# A Nanobody Against an ArsR Family Regulator, One Mutant at a Time

The target is a transcriptional regulator, an ArsR family protein, shown here as a sequence that may be one domain of it: MEKEVKVLKALAHPIRLKIIKKLSHGELCVCKLSEDVEFTQSNLSQHLRILKDAEILKARKEGMWTYYSITNNKILDIISMIENLK

The first parent is a nanobody, numbered straight along its chain: DVQLVESGGGSVQAGGSLRLSCAASGRTFSDMVMAWFRQAPGKEREFVVAIDVDGGSTSYADSVKGRFTISVDNAKDTVYLQMNSLKPEDTAVYYCAAGDMGGDPEDPFKYWGLGTQVTVSS

Everything we say here about structure or binding is computed; none of it has been measured at the bench.

## S59→T

We start in CDR2, the second binding loop. S59 of the nanobody lies against M64 and W65 of the target and hydrogen-bonds to W65. The replacement is threonine, which keeps the hydroxyl and adds a methyl group.

Predicted binding is reduced, so the parent stays as it is. T59 keeps its hydrogen bond and its contact with W65 but loses M64, and V33 in CDR1 lets go of M64 too. The likely reason is size: even one extra methyl may crowd this spot.

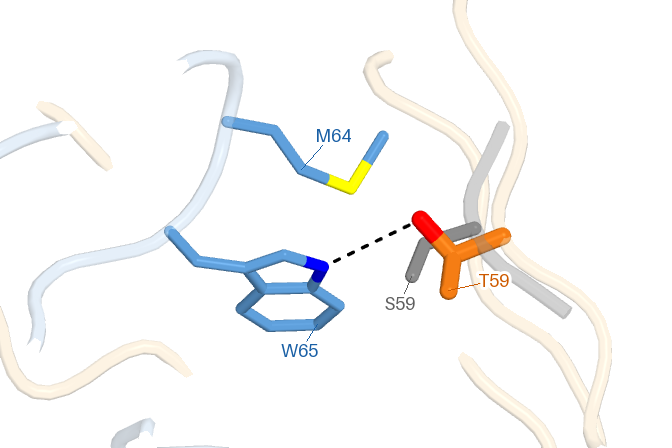
S59→T in close-up with target residues M64 and W65; the old side chain is gray, the new one orange and the target's residues blue. In every panel, a dashed line is a polar contact in that particular model; the text follows the consensus of the predictions, so the two can differ.

## D52→A + S59→H

This mutant carries two replacements in CDR2. D52 only grazes the target's M64, and alanine removes its charge. S59, with its contacts to M64 and W65, becomes histidine, a much larger ring.

Here predicted binding is greatly reduced, and the parent is kept. The model no longer settles on a way for the two proteins to dock, so there are no new contacts to read. The bulk of histidine is a plausible cause, but the two changes come together and neither can be blamed alone.

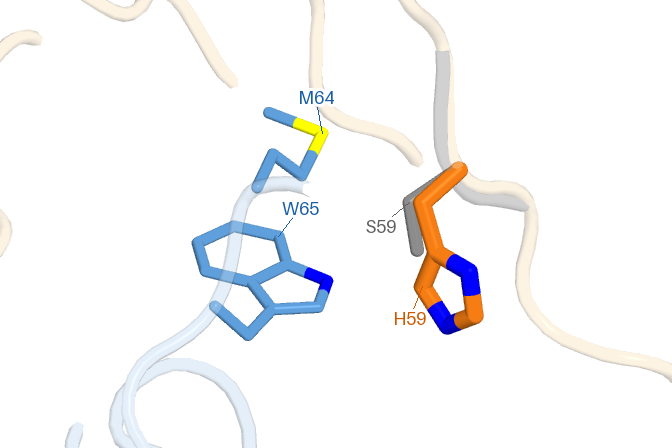
S59→H, laid onto the earlier design's pose, with target residues M64 and W65.

## E106→L + P108→G

We move to CDR3, the long third loop. E106 forms a salt bridge with the target's K52, and P108 rests against V30. Leucine trades the first residue's charge for a nonpolar side chain; glycine leaves the second with no side chain at all.

Predicted binding is about unchanged, and the parent remains. L106 now lies along L48, R49, K52 and Y68, while G108 merely brushes V30 and S45. Elsewhere, D52 settles against M64. Perhaps the nonpolar contact gained at 106 offsets what is lost, though the pair can't be separated.

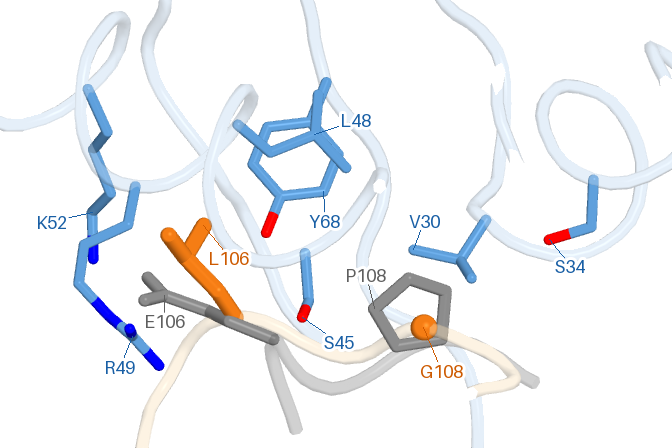
E106→L and P108→G, with target residues V30, S34, S45, L48, R49, K52 and Y68.

## D104→N

D104, also in CDR3, makes a salt bridge with R49 of the target. Asparagine has nearly the same shape but no charge.

The result is a predicted binding that stays about unchanged, so nothing is carried forward. N104 has no consistent contact with the target, and S59 loses its touch on M64. A salt bridge can vanish here at little predicted cost, which suggests that this one contributes little.

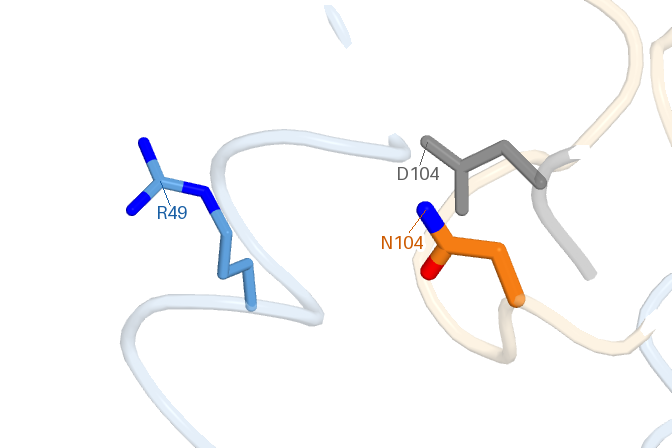
D104→N, with target residue R49.

## S57→N

Back in CDR2, S57 sits at the edge of the interface, just grazing M64. Asparagine is larger and still polar and uncharged.

Predicted binding is greatly reduced; the parent stands. The model finds no settled docking for this mutant. A residue that hardly meets the target shouldn't matter this much, and the contacts don't explain why it does.

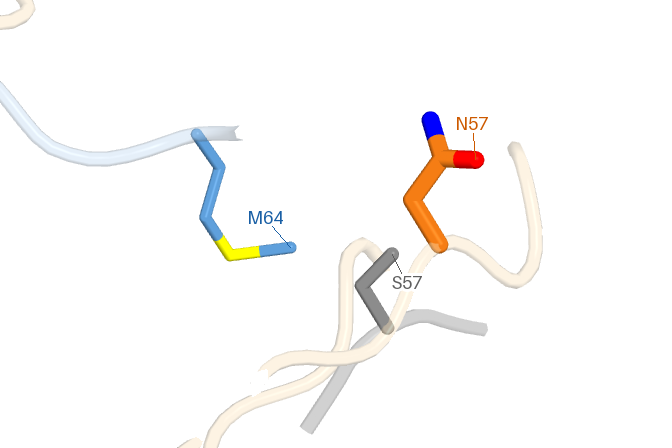
S57→N, with target residue M64.

## P108→V

P108 returns, this time alone. In the parent it rests against V30. Valine is also nonpolar, but it has a branched side chain free of proline's ring.

Predicted binding is improved, and P108→V is carried forward into a new parent. V108 now lies against L44 and S45 on the target, and the backbone of M101, elsewhere in CDR3, hydrogen-bonds to K61. A likely reason is that the branched, nonpolar side chain makes a good neighbor for L44.

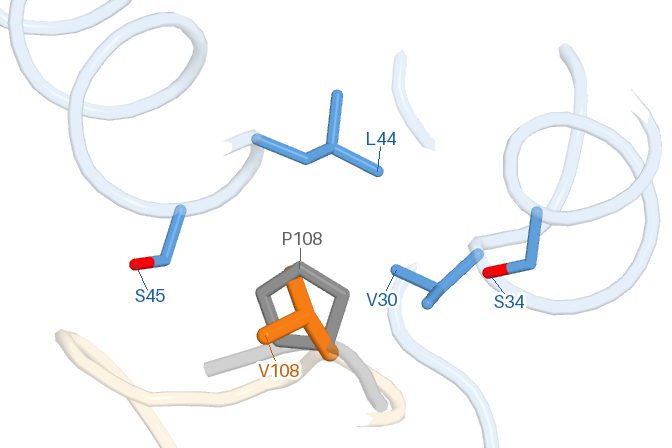
P108→V, with target residues V30, S34, L44 and S45.

## D104→E

With V108 in place, D104 has no consistent contact with the target in the modelled parent. Glutamate keeps the negative charge and extends the reach by one carbon.

Predicted binding comes out about unchanged, and the parent is retained. E104 finds no consistent partner either. With no contact before or after, a flat result is what we might expect.

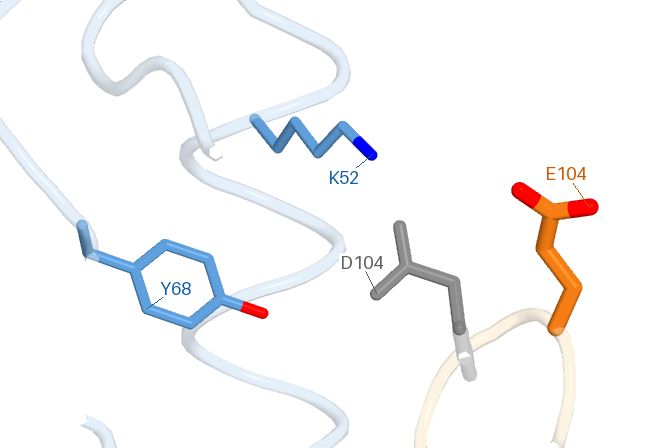
D104→E, with target residues K52 and Y68.

## V33→A + D107→I

One replacement is in CDR1, the other in CDR3. V33 lies against M64 and W65; alanine trims it. D107 lightly touches V30, K61 and T66; isoleucine swaps its charge for nonpolar bulk.

For this mutant, predicted binding is reduced, and neither change is kept. I107 does reach M64 and W65, A50 meets M64, and E106 contacts T66 and hydrogen-bonds to Y68. Against that, A33 only skims M64, and M101 loses both V30 and its backbone hydrogen bond to K61. The shortened side chain at 33 may be part of the cost, but the pair hides each one's share.

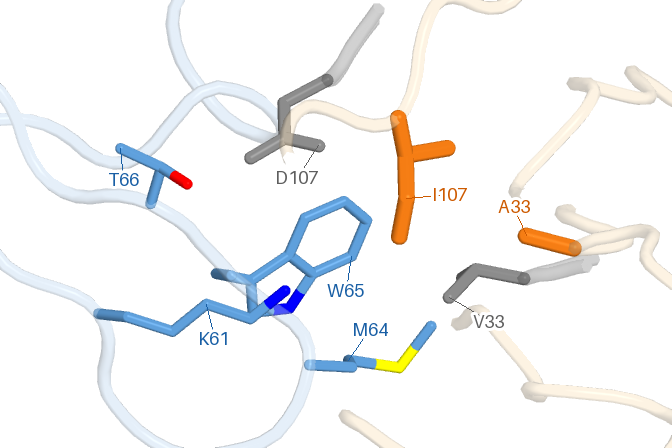
V33→A and D107→I, with target residues K61, M64, W65 and T66.

## V108→T

V108 sits against L44 and S45. Threonine has almost the same size and branching, with a hydroxyl in place of one methyl.

Predicted binding is about unchanged, so valine stays in the parent. T108 still lies against L44 and S45 and now V30 as well, while M101 gives up V30. The similar shape probably explains the similar result.

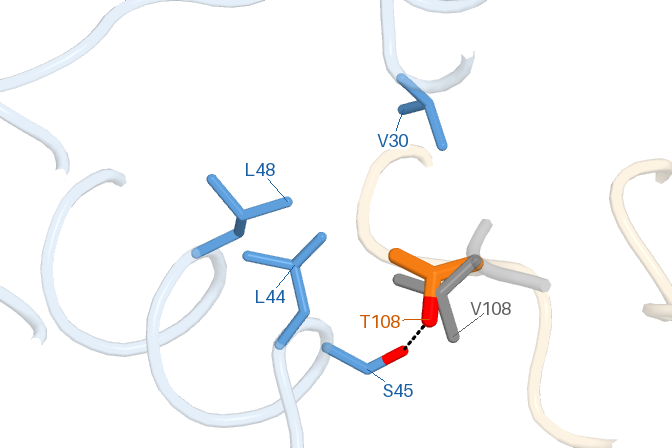
V108→T, with target residues V30, L44, S45 and L48.

## D31→N + P105→I

D31 in CDR1 has no consistent contact with the target, and asparagine removes its charge. P105 in CDR3 grazes R49; isoleucine replaces its ring with a larger, flexible nonpolar side chain.

We see predicted binding reduced, and the parent is unaltered. N31 still meets nothing consistently. I105 lies against K52, while M101 loses V30 and its backbone hydrogen bond to K61. A nonpolar side chain beside a charged lysine may gain little, but neither replacement can be singled out.

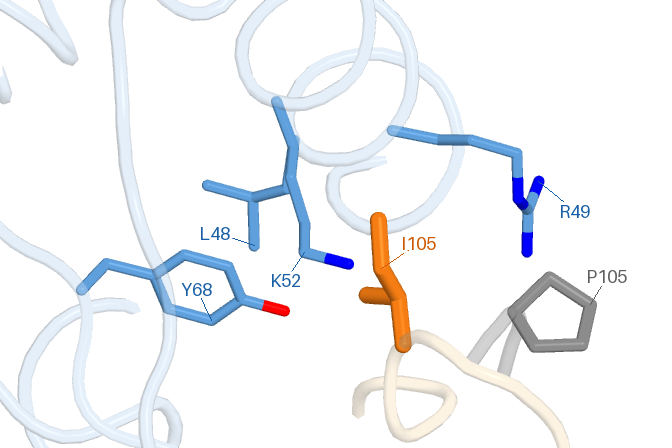
P105→I, with target residues L48, R49, K52 and Y68.

## G99→M + E106→I

Both positions are in CDR3. G99 has no side chain and no consistent contact. E106, in the current parent, just brushes S45. Methionine and isoleucine both bring nonpolar side chains.

Predicted binding is improved, and both replacements join P108→V in the new parent. M99 reaches V30 and W65, and I106 lies against S45, L48 and R49. M101 again loses V30 and the hydrogen bond to K61, so those contacts don't seem essential. The added nonpolar contact is the likely reason, shared between two changes that are never tested apart.

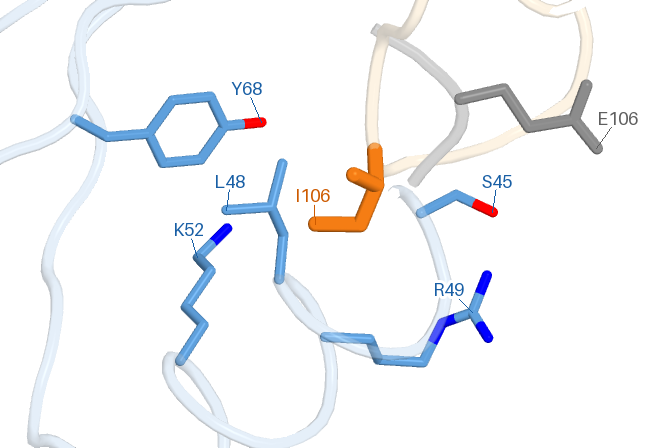
E106→I, with the old binder laid onto the new pose and target residues S45, L48, R49, K52 and Y68.

## S57→E

S57 is again the site, and it still only grazes M64. Glutamate is longer than serine and negatively charged.

Predicted binding is about unchanged; serine remains in the parent. E57 lies more fully against M64, apparently without benefit. Asparagine, a smaller side chain, did far worse here in the first parent. Size therefore can't be the whole story, and the contacts don't resolve it.

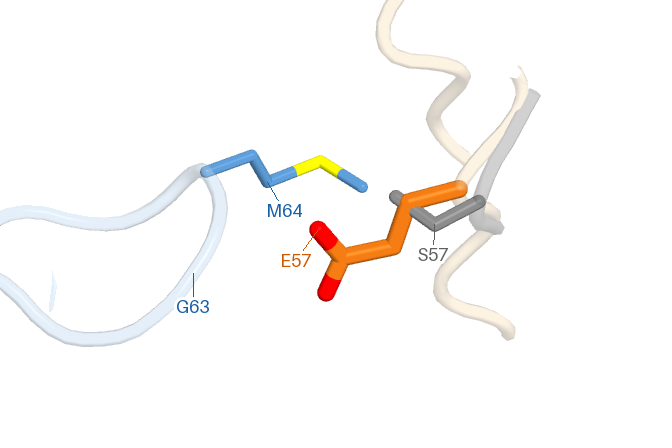
S57→E, with target residues G63 and M64.

## M99→I + V108→I

M99 lies against V30 and W65, and V108 against V30, L44 and S45. Isoleucine goes in at both, so both sites stay nonpolar.

Once more, predicted binding is about unchanged, and the parent holds. I99 only lightly touches V30 and W65, while I108 keeps all of valine's neighbors. Keeping both side chains nonpolar may be enough to hold the prediction steady.

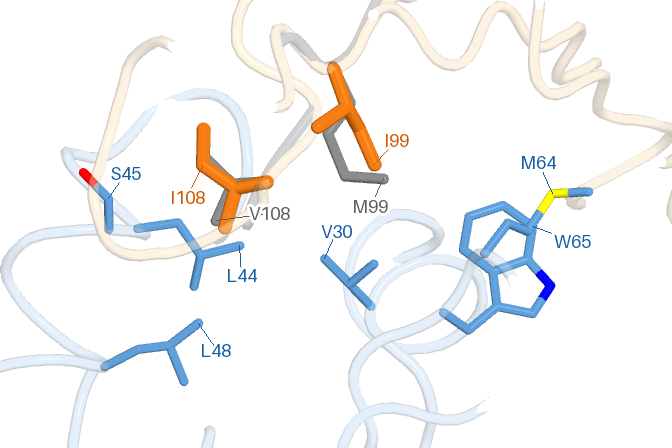
M99→I and V108→I, with target residues V30, L44, S45, L48, M64 and W65.

## V33→L + S59→M

V33 lies against M64. S59 lies against M64 and W65 and hydrogen-bonds to W65. Leucine and methionine are both larger and nonpolar.

Predicted binding is greatly reduced, and the parent is kept. There are gains: L33 adds W65, M101 meets M64, and the backbone of D107 hydrogen-bonds to Y68. But M59 loses M64 and the hydrogen bond, and M99 loses W65. Threonine, histidine and methionine are all bigger than serine, so crowding at 59 is the likeliest thread, though V33→L may share the blame.

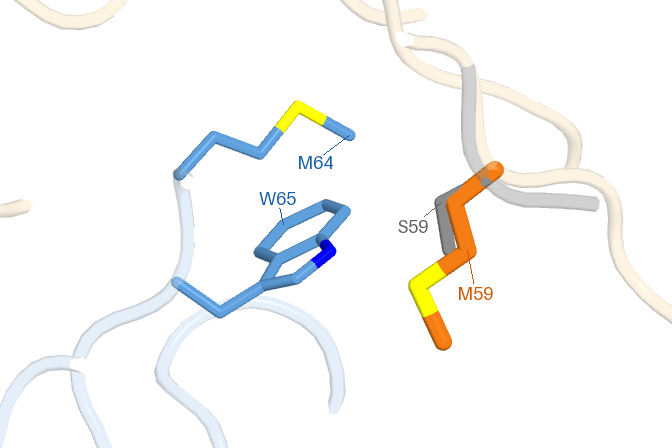
S59→M, with target residues M64 and W65.

## D104→N, in the current parent

The replacement is familiar, but the surroundings have changed. D104 again shows its salt bridge with R49, and asparagine again removes the charge.

Predicted binding is about unchanged, so aspartate stays. N104 has no consistent contact, and D107 loses a hydrogen bond to T66. As in the first parent, the salt bridge appears to add little.

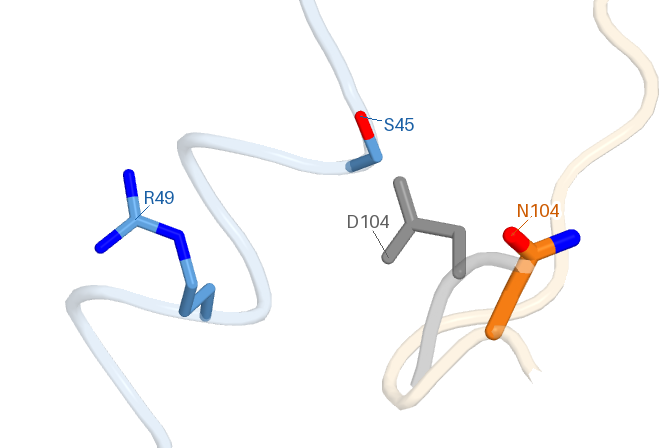
D104→N, with target residues S45 and R49.

## D107→R

D107 now forms a salt bridge with K61 and hydrogen-bonds to T66. Arginine reverses the charge, placing a positive side chain near a positive lysine.

Predicted binding is improved, and D107→R enters the parent. R107 does sit close to K61, like charge beside like charge, while M101 gains M64. Simple electrostatics would suggest the opposite outcome, and the contacts don't explain this one.

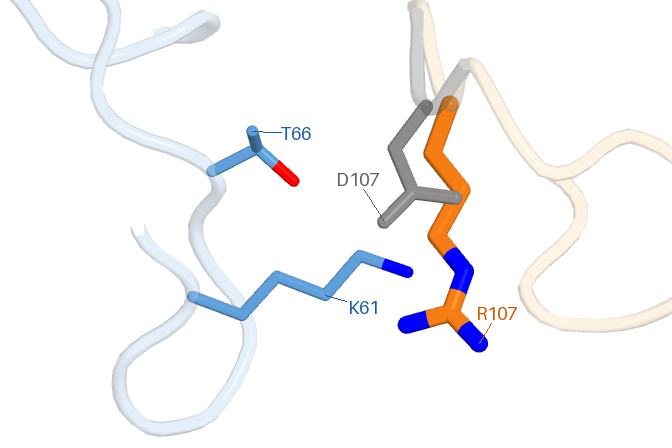
D107→R, with target residues K61 and T66.

## D52→S + M99→V

D52 grazes M64, and serine makes it smaller and neutral. M99 lies against V30 and W65; valine keeps it nonpolar but much shorter.

Predicted binding is reduced, and the parent stays. S52 still grazes M64. V99 has no consistent contact, and M101 loses M64, though V33 picks up W65. Valine is probably too short to reach its old neighbors, but D52→S came along with it.

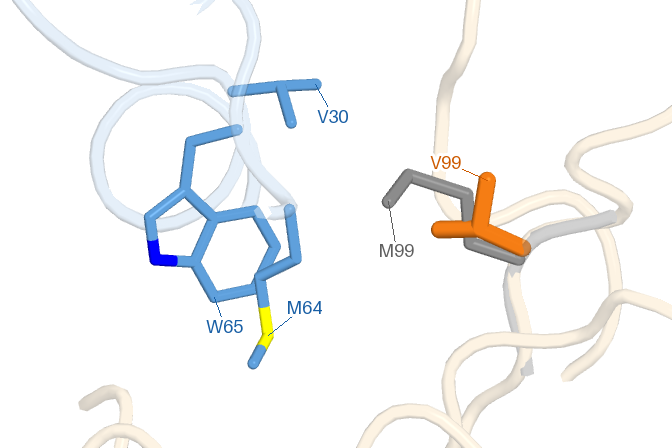
M99→V, with target residues V30, M64 and W65.

## The final design

The last parent is the best design overall. It carries G99→M, E106→I, D107→R and P108→V, and its predicted binding is far better than that of the starting nanobody.

The final sequence: DVQLVESGGGSVQAGGSLRLSCAASGRTFSDMVMAWFRQAPGKEREFVVAIDVDGGSTSYADSVKGRFTISVDNAKDTVYLQMNSLKPEDTAVYYCAAMDMGGDPIRVFKYWGLGTQVTVSS

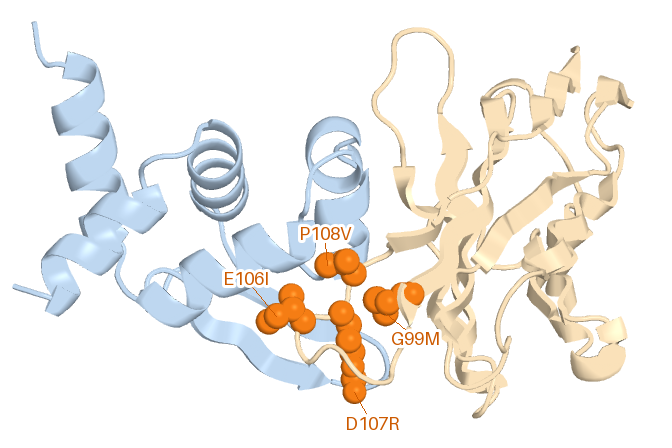
The whole final complex, with the target pale blue, the binder pale orange, and the side chains that differ from the start as orange spheres.

## What this target wants from a binder

The clearest lesson is in CDR3. The predictions favor nonpolar side chains facing V30, L44, S45, L48 and W65. At 108, valine beats proline on its own, and threonine holds level. At 106, isoleucine arrives in an improved pair, and leucine in an unchanged one. At 99, methionine or isoleucine looks suitable and valine looks short, though all were tried in pairs.

Around M64 and W65, keep S59: every larger side chain there goes with a predicted loss. Keep V33 as well, since both a smaller and a larger version appear in weakened pairs.

Charge is a poor guide here. Position 104 tolerates aspartate, glutamate or asparagine, and arginine at 107 is favored despite its lysine neighbor. At 57, avoid asparagine; serine is the safe choice.

The framework also carries much of the interface. F37 and F47 offer aromatic surface to S34, E35, C31 and W65, R45 hydrogen-bonds to T40 and the backbone of S34, and W112 covers T40. None of these was varied, so their importance is inferred from contacts alone.